# Shaping a helical minibinder against an ArsR family regulator

An arginine stood out at this binding site, its long, positively charged side chain lying beside a hydrophobic patch of leucine, isoleucine and methionine. It belonged to the target, a bacterial transcriptional regulator of the ArsR family.

Target sequence: MDKITAITLFESLASGVRLDIYRLLVRQCNAGMVAGEIASTLDVPPTNLSFHLKALTQAGMLTVTQEGRYQRYRANLPQMLDLIAYLTEECCAGQPEQCLDPGTLSPCAPPVSSPESPIPTRSKS

Starting minibinder, 64 residues: SIREGLRIAAALLRRLARNPGDEETRREFYETLDRIRRQGVGPAMSAFLDIMADIAEAFYRMAS

Co-folded model of the target and the binder:
């Protein structure tokens, strides 16, 4: 992650409402929430919420998928884990086995949100 | 120090991402966050710690 990306992500969270939105969606994990559910849960006017969801999505803190007439928002956990690693300089933590190779797309992604943790080739621990 | 605690917490969170059912690591993670909070943190750092805790909780729920 580069510094400009990290600053953009930080600025997107520099609002009490946006922070509440992000944390709510982290707790929903892969299920996510549609905008109406977010608005009622946080008691935020829908027009105000729409502005914040756009800001968070454009910054890369949220992802969105189309569900018929509704859009479902999810926290971008891989992005947040990369931000945490950037801020703490926590690449390996002094334990090389915790550093993934540069070719790995999601060194900080939760294994379950990437349902294909794969690894068909070896059932090794 | 707070910085050292954050580095430990981030490492434990990464371990939880790889093995969400690791209750010992999960316990250590929350203990580390508590230690950081007891050193006194401002609102921005408190929010950062809260996000880390929310992520760990999400990992646990996915593993359950």
């Amino acid at each position: 992650m580069d510094k400009i990306t990290a600053i953009t992500l930080f600025e997107s969270l520099a609002s009490g409402v946006r922070l509440d939105i992000y944390r709510l969606l982290v707790r929903q994990c892969n299920a996510g929430m549609v905008a109406g559910e977010i608005a009622s849960t946080l008691d935020v006017p829908p027009t105000n919420l729409s502005f914040h969801l756009k800001a968070l999505t454009q910054a890369g803190m949220l992802t969105v998928t189309q569900e018929g007439r509704y859009q479902r928002y999810r926290a971008n956990l891989p992005q947040m884990l990369d931000l945490i690693a950037y801020l703490t300089e926590e690449c390996c933590a002094g334990q090389p086995e915790q550093c993934l190779d540069p070719g790995t797309l999601s060194p900080c992604a939760p294994p379950v949100s990437s349902p294909e943790s794969p690894i068909p080739t070896r059932s090794k621990s | 120090s707070i910085r050292e605690g954050l580095r430990i917490a981030a490492a434990l969170l990464r371990r939880l991402a790889r093995n969400p059912g690791d209750e010992e690591t999960r316990r250590e993670f929350y203990e580390t966050l508590d230690r950081i909070r007891r050193q006194g943190v401002g609102p921005a750092m408190s929010a950062f710690l809260d996000i880390m805790a929310d992520i760990a909780e999400a990992f646990y729920r996915m593993a359950s």

Every structure and outcome here came from computational prediction, and none was measured in an assay. At each step, a script made one or more substitutions in the best design so far, called the parent, and the variant was compared with it.

In the starting model, binder helix 3 laid Phe48, Ile51, Met52 and Ile55 over the target's hydrophobic patch. Its Asp50 and Asp54 paired with that prominent target arginine, Arg23, while its Arg61 and Met62 reached target Arg27 and Cys29, respectively. Binder helix 1 set Leu13 against target Leu81 and gathered Leu6, Arg7 and Ala10 around target Thr88.

## Helix 3 and the hydrophobic patch

Step 1 combined Glu4→Arg, Asp54→Glu and Ile55→Val, and predicted binding was stronger. Binder Asp54 had formed salt bridges with target Arg23 and Arg27, whereas the longer glutamate paired only with Arg23. The smaller valine stayed against target Leu77 but eased away from Met80, and position 4 had no consistent partner before or after.

The binder also shifted, bringing its Phe59, Arg61 and Met62 against target Leu77, Cys29 and Asn30, respectively, while its Ile51 left target Leu19. This reseating may explain the gain, though no single substitution could be credited. All three were carried forward.

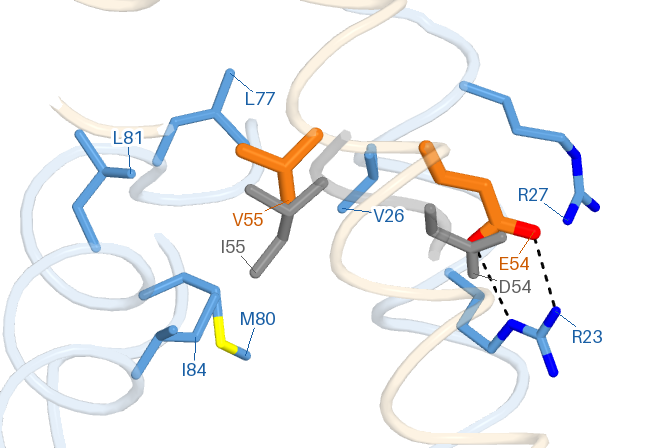
Ile55→Val and Asp54→Glu near target Arg23, Arg27, Leu77 and Met80, with old side chains in gray, new ones in orange and target residues in blue. In every panel, a dashed line is a polar contact in that particular model; the discussion ignores those that don't recur across predictions.

Step 2 made Phe59→Tyr, and the variant was expected to be a far stronger binder. Both rings rested on target Leu77 and Leu81, so the local contacts did not explain the size of the effect. The added hydroxyl may have favored a different seating, since the binder moved and its Arg14 gained a hydrogen bond to the backbone of target Leu81 and a salt bridge with Asp82. This design became the parent.

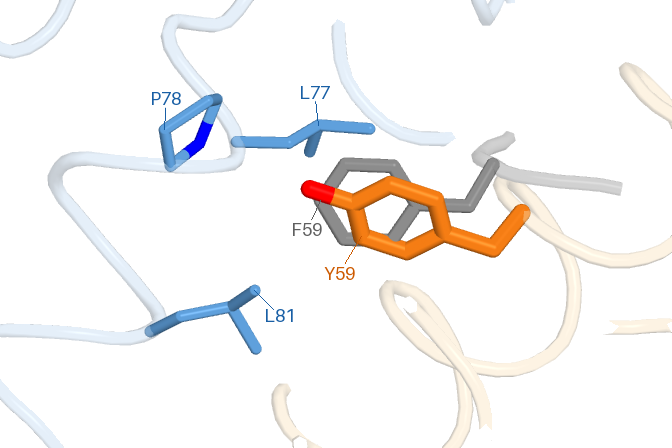
Phe59→Tyr beside target Leu77, Pro78 and Leu81.

## The two ends of the binder

With Arg3→Leu, Ile51→Tyr and Met62→Val, step 3 greatly underperformed the parent in silico. Binder Arg3 had grazed target Cys91, Ile51 had lain against target Arg23 and Met80, and Met62 had covered target Cys29 and Asn30. The variant could not be placed reliably, so its contacts were unknown. Tyrosine may have crowded the space that suited isoleucine, or valine may have been too short to replace methionine. The parent was retained.

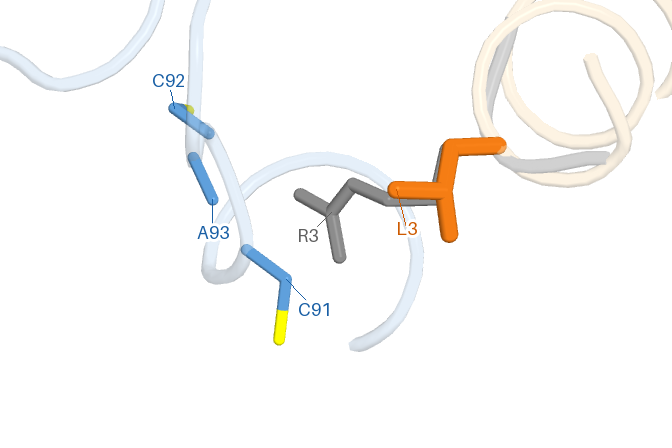
Arg3→Leu near target Cys91, Cys92 and Ala93, with the variant laid onto the parent's pose.

Step 4 introduced Arg3→Gln, Ala58→Arg and Tyr59→Thr, and predicted binding was far weaker. Again no trustworthy arrangement emerged. In the parent, the small Ala58 sat directly against target Cys29, where arginine might not fit, and Tyr59 spanned target Leu77 and Leu81, which threonine could hardly do. Neither idea could be separated from the replacement of binder Arg3 near target Cys91, and all three substitutions were dropped.

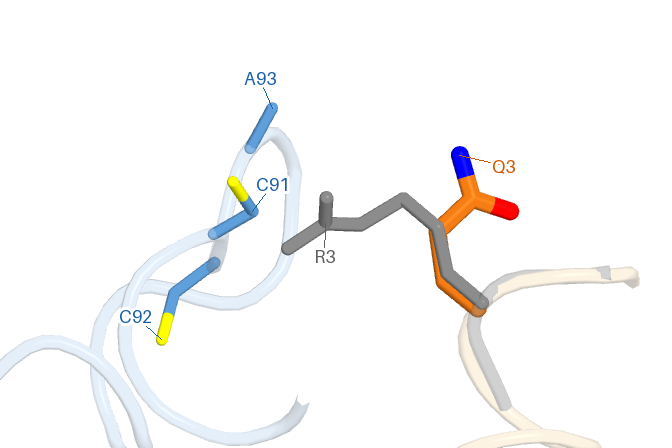
Arg3→Gln beside target Cys91, Cys92 and Ala93, with the variant superimposed on the parent's pose.

Step 5 tried Arg3→Leu alone, and the variant underperformed in silico. The faint contact with target Cys91 disappeared and the binder shifted. So light a contact explained little, although a long, charged side chain may suit this edge better than a hydrophobic one. The loss was milder than in step 3, suggesting that the substitutions at binder position 51, 62 or both had added harm there. Arg3 stayed.

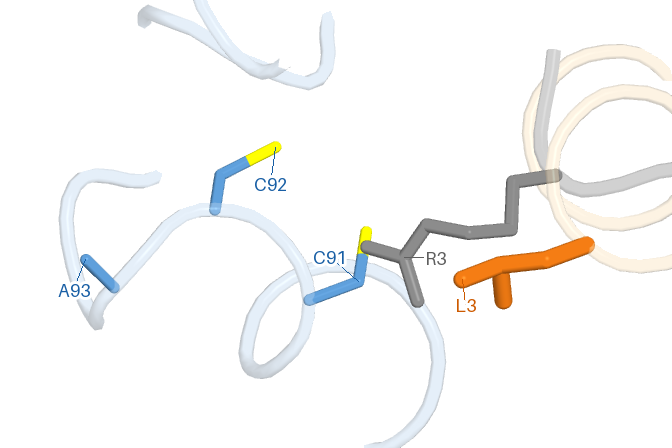
Arg3→Leu with target Cys91, Cys92 and Ala93.

## Helix 1 along target Leu81 to Thr88

The design from step 6, carrying Arg7→Asn, Arg14→Ile and Glu24→His, was expected to be a weaker binder. Binder position 7 moved its contact from target Glu89 to Thr88, and position 24 remained uninvolved. Binder Arg14 had leaned on target Leu81, hydrogen-bonded to its backbone and paired with Asp82, whereas isoleucine only brushed Ala85. A hydrocarbon side chain cannot supply those polar interactions, which plausibly contributed to the loss. The variant was set aside.

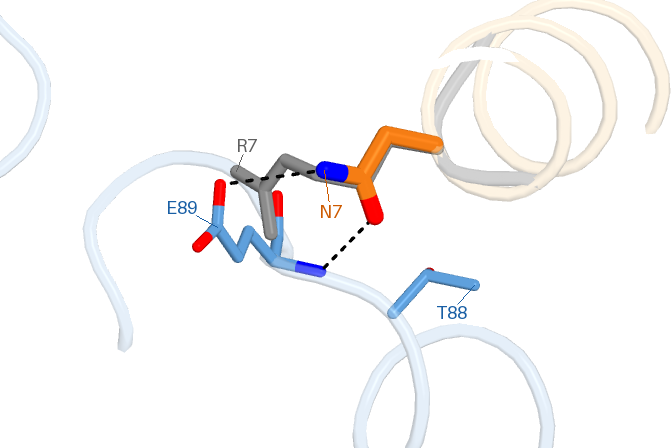
Arg7→Asn near target Thr88 and Glu89, with the parent laid onto the new pose.

Step 7 brought Ala10→Ser, Arg14→His and Thr25→Val, and it outperformed the parent in silico. Serine preserved alanine's close fit against target Thr88 and added a hydrogen bond to it, with little extra bulk. Histidine gave up the salt bridge with target Asp82, but kept the hydrogen bond to the backbone of Leu81 and nestled against both Leu81 and Ala85. Binder position 25 made no lasting contact in either form.

Read alongside step 6, this suggested that the backbone hydrogen bond and close fit at position 14 mattered more than the salt bridge, though neither step isolated that position. All three substitutions entered the parent.

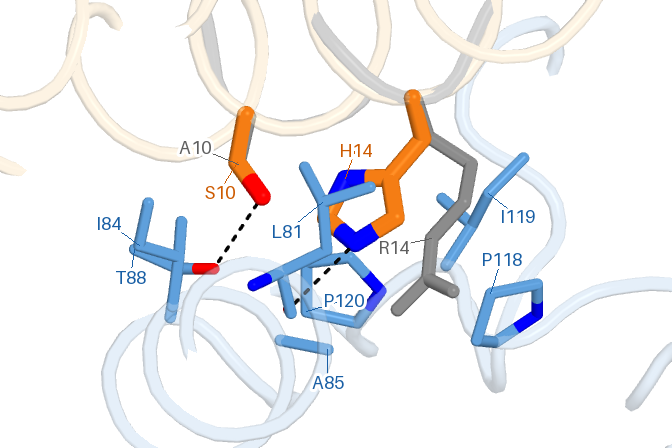
Arg14→His and Ala10→Ser along target Leu81, Ile84, Ala85 and Thr88, with the parent overlaid on the new pose.

Ala11→Arg, in step 8, left predicted binding about the same. The alanine had touched target Pro96, while arginine found no regular partner as the binder shifted. That contact therefore seemed dispensable, but the substitution was not adopted.

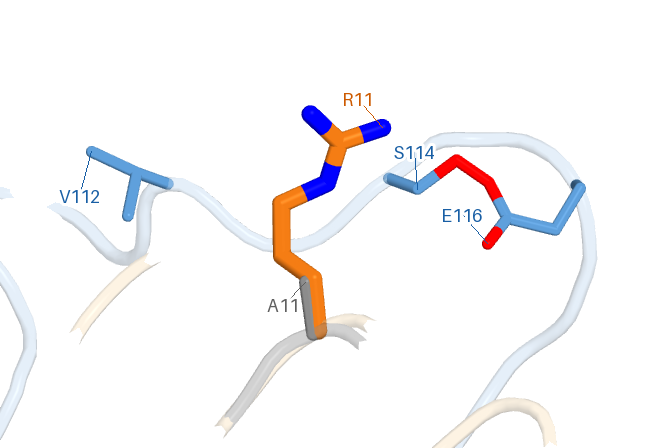
Ala11→Arg with target Val112, Ser114 and Glu116, the parent being laid onto the new pose.

## Helix 3 and the rim of the site

Step 9 combined Arg18→Lys, Phe48→Leu and Arg61→Ala, and predicted binding was weaker. Binder Phe48 had pressed against target Ile84 and Leu87, which the smaller leucine scarcely reached. Alanine at position 61 lost the hydrogen bond to the backbone of target Arg27 and most of the contact with Cys29. Neither residue at position 18 engaged the target steadily. Trimming the helix 3 side chains probably cost more than a new contact between binder Arg7 and target Thr88 returned, and the parent stood.

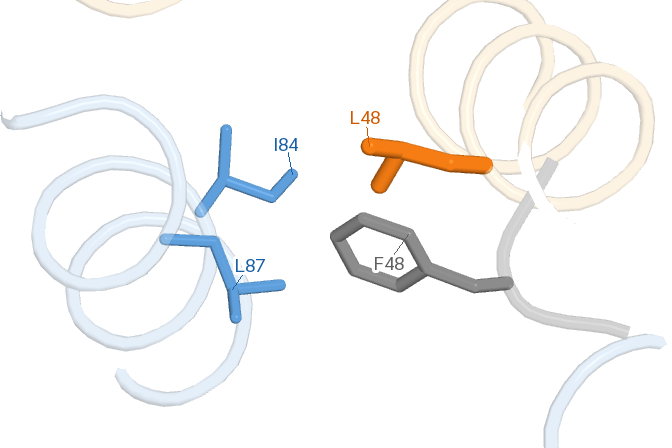
Phe48→Leu beside target Ile84 and Leu87.

After Ala47→Ile in step 10, the design was expected to be a stronger binder. Alanine had made no stable contact, whereas isoleucine just reached target Leu19 and Arg23. A larger hydrophobic group could suit both the leucine and the hydrocarbon stem of the arginine. The accompanying shift also brought binder His14 against target Ala93, so the benefit may not have been wholly local. Ile47 was carried forward.

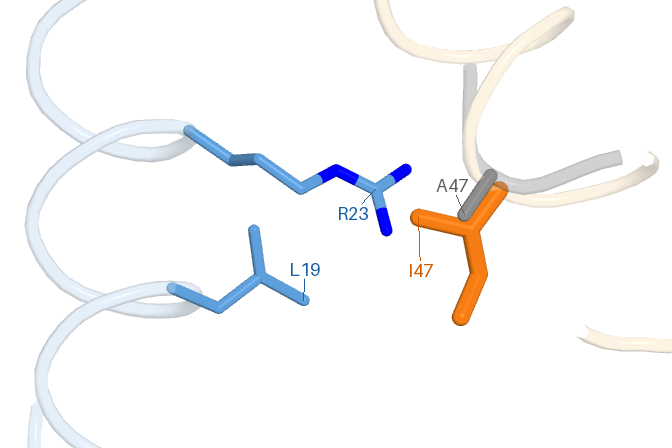
Ala47→Ile next to target Leu19 and Arg23.

Step 11, Arg18→Ala, performed about as well as the parent in silico. Arginine had skimmed target Gly94 and Gln95, and alanine held no contact with either. Such glancing encounters with a loop apparently contributed little, and the parent kept Arg18.

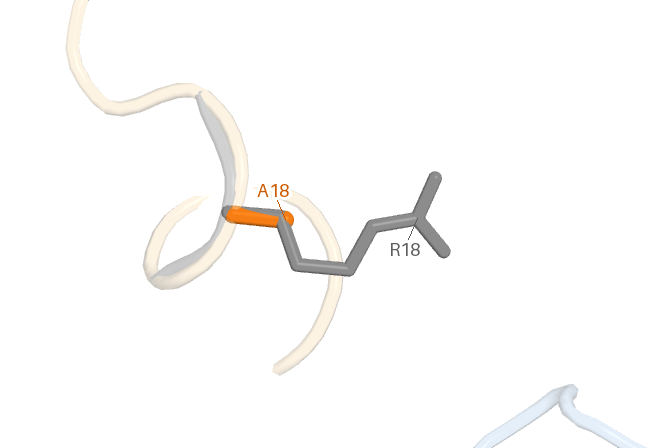
Arg18→Ala, with no target residue near enough to be drawn.

Step 12 made Met62→Glu, and predicted binding weakened. Like methionine, glutamate lay against target Cys29 and Asn30, and it even added hydrogen bonds to Asn30, including its backbone. The contacts alone thus did not explain the loss. One possibility was that drawing a charged carboxylate out of water cost more than the hydrogen bonds repaid, a penalty that methionine largely avoids. Met62 remained.

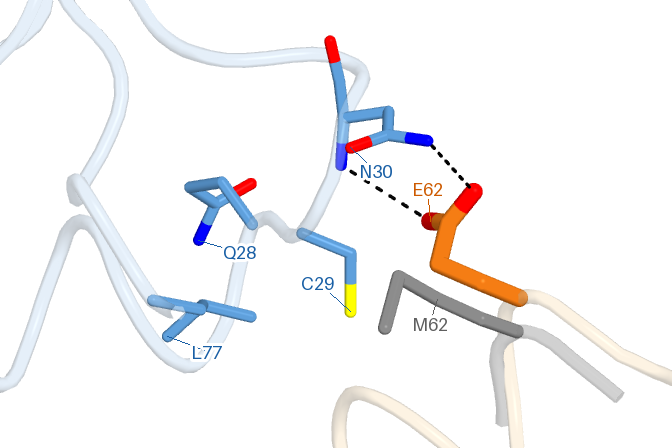
Met62→Glu among target Gln28, Cys29, Asn30 and Leu77.

With Leu6→Thr in step 13, predicted binding was essentially unchanged. Both side chains only grazed target Thr88. As the binder shifted, its Met62 gained contact with target Leu77 and its His14 lost contact with target Ala93, changes that may have offset each other. The substitution was not kept.

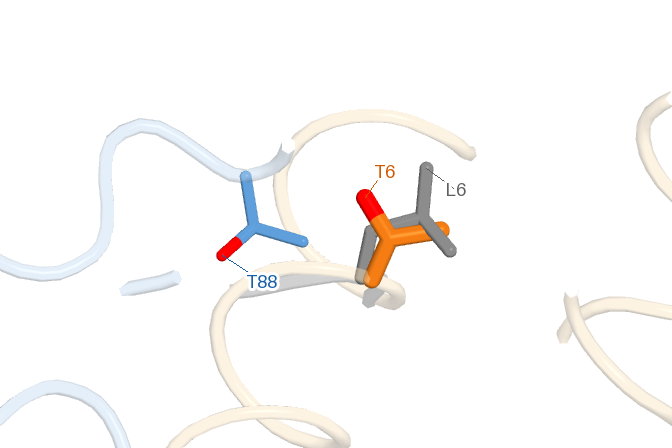
Leu6→Thr near target Thr88, with the parent superimposed on the new pose.

Step 14 introduced Pro43→Glu, and the variant roughly matched the parent in silico. Neither residue at this helix 3 position had a steady partner on the target, which probably explained why so different a side chain was tolerated. The parent again stayed in place.

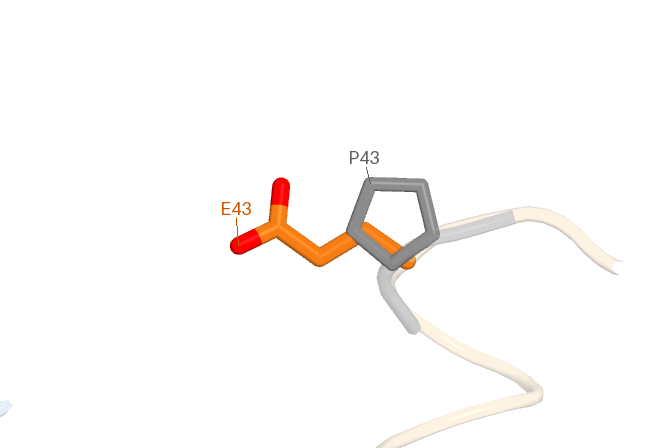
Pro43→Glu, with no target residue within drawing distance.

## Helices 1 and 3 around target Leu81 and Thr88

Step 15 joined Arg7→Glu, Tyr59→Phe and Arg61→Tyr, and the result was expected to be a much weaker binder. Binder position 7 exchanged light contacts with target Thr88, Glu90 and Ile119 for light ones with Thr88 and Cys91. Phenylalanine still covered target Leu77 and Leu81, while Tyr61 kept contact with target Cys29 but lost the hydrogen bond to the Arg27 backbone.

Elsewhere, binder Ile47 settled onto target Leu19, but His14 left target Ala93 and Phe48 left target Thr88. Given step 2, removing the hydroxyl at position 59 was a likely contributor, though its share was uncertain. The variant was discarded.

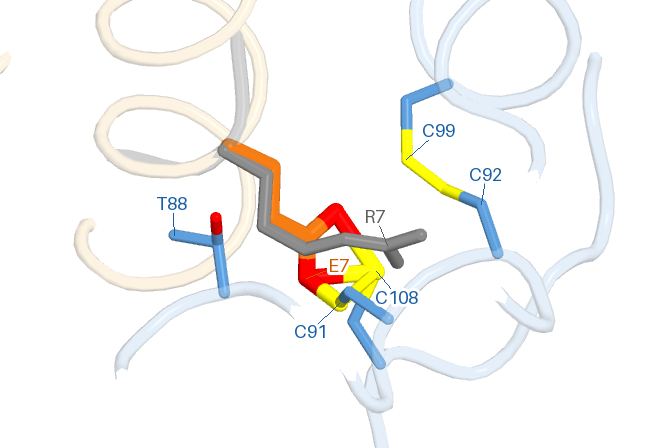
Arg7→Glu near target Thr88, Cys91 and Cys92, with the parent laid onto the new pose.

In step 16, Ser10→Tyr, Arg18→His and Ile47→Tyr made predicted binding far weaker. Binder Tyr10 lay against target Ile84 and Ala85, giving up serine's hydrogen bond to Thr88, and binder His14 lost its hold on target Leu81 and Ala85. The bulky ring may have displaced this neighbor, one helical turn away. Position 18 also lost its faint loop contacts. Binder Tyr47 met target Leu19 and Arg23 more fully and hydrogen-bonded to Arg23, but this did not rescue the combination, which was dropped.

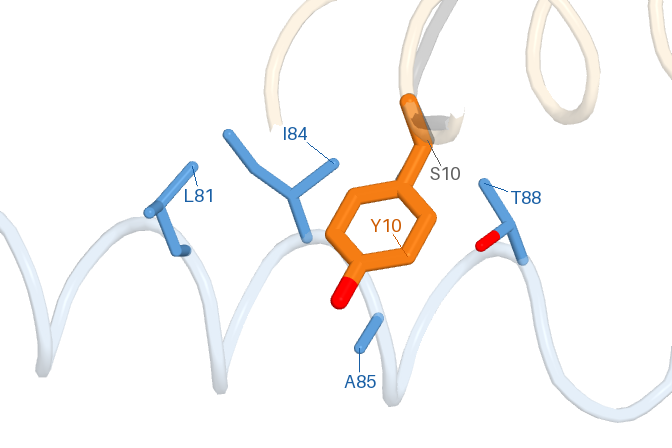
Ser10→Tyr beside target Leu81, Ile84, Ala85 and Thr88, with the parent overlaid on the new pose.

Step 17, with His14→Asp, Val55→Asp and Tyr59→Arg, underperformed by a wide margin in silico. No dependable model of the complex was obtained. All three original side chains had touched target Leu81, and Val55 had also lightly met target Val26, Leu77 and Met80. Placing charges against so hydrophobic a surface was probably costly, and a charged aspartate could not donate histidine's hydrogen bond. None was carried forward.

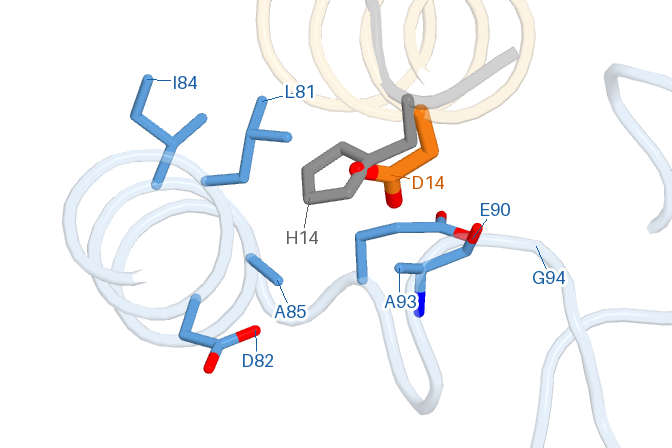
His14→Asp near target Leu81, Asp82, Ala85 and Ala93, with the variant laid onto the parent's pose.

Step 18 made Leu6→His, Arg7→Tyr and Ser10→Leu, and predicted binding was much weaker. Binder position 6 lost its slight contact with target Thr88. Tyr7 spread across target Thr88, Cys91, Pro96, Cys99 and Leu100, and binder Ile8 also reached Leu100. Leucine at position 10 met target Ile84 and Thr88 but could not reproduce serine's hydrogen bond.

Meanwhile, the parent's salt bridge from Arg3 to target Glu89 vanished, as did the contacts of His14 with target Ala93 and Phe48 with target Thr88. The new contacts apparently came at the expense of a better seating, and the parent was retained.

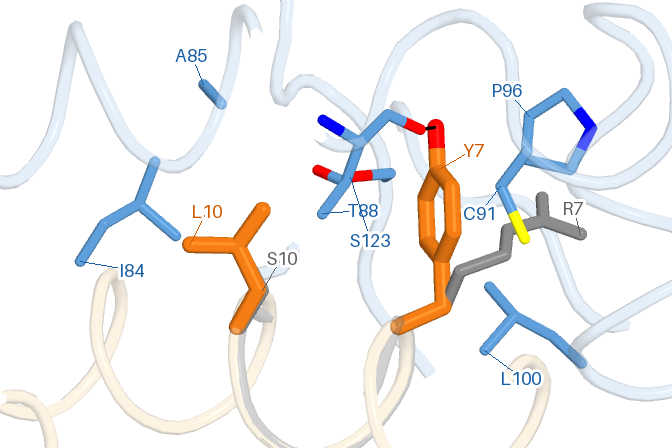
Arg7→Tyr and Ser10→Leu near target Ile84, Thr88, Cys91, Pro96 and Leu100, with the parent superimposed on the new pose.

## The whole interface

The best design overall came from step 10 and was expected to be a far stronger binder than the starting one. It carried Glu4→Arg, Ala10→Ser, Arg14→His, Thr25→Val, Ala47→Ile, Asp54→Glu, Ile55→Val and Phe59→Tyr, and its interface was predicted with confidence.

Final sequence: SIRRGLRIASALLHRLARNPGDEEVRREFYETLDRIRRQGVGPAMSIFLDIMAEVAEAYYRMAS

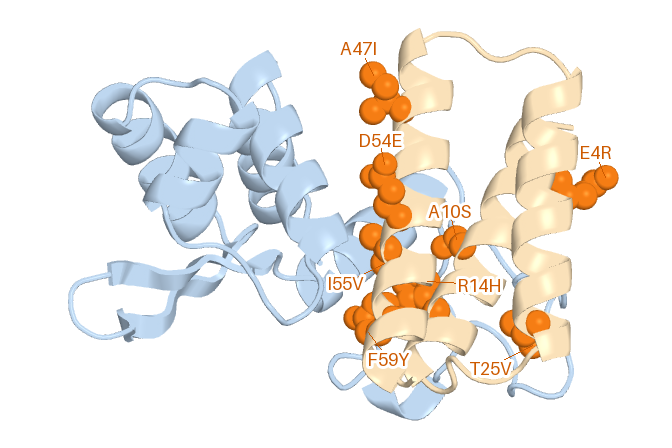
The whole final complex, with the target in pale blue, the binder in pale orange and side chains that differ from the start as orange spheres.

The predictions favored a largely hydrophobic face on binder helix 3: Phe48 against target Ile84, Leu87 and Thr88, Ile51 against target Arg23 and Met80, and Met52 against target Ile84. Single substitutions gave the clearest preferences, for tyrosine over phenylalanine at binder position 59, isoleucine over alanine at 47, and methionine over glutamate at 62. Around this face, the binder's acidic Asp50 and Glu54 paired with target Arg23, and its Arg61 donated a hydrogen bond to the backbone of target Arg27.

On helix 1, the predictions favored arginine at position 3 near target Glu89 and, on evidence from combined substitutions, a small hydroxyl side chain at 10 for target Thr88 and a hydrogen-bond donor at 14 for the backbone of target Leu81, with binder Leu13 alongside. They disfavored combinations that put bulk at binder position 10, 51 or 58, shortened 48 and 61, or drove charges into the target's hydrophobic patch.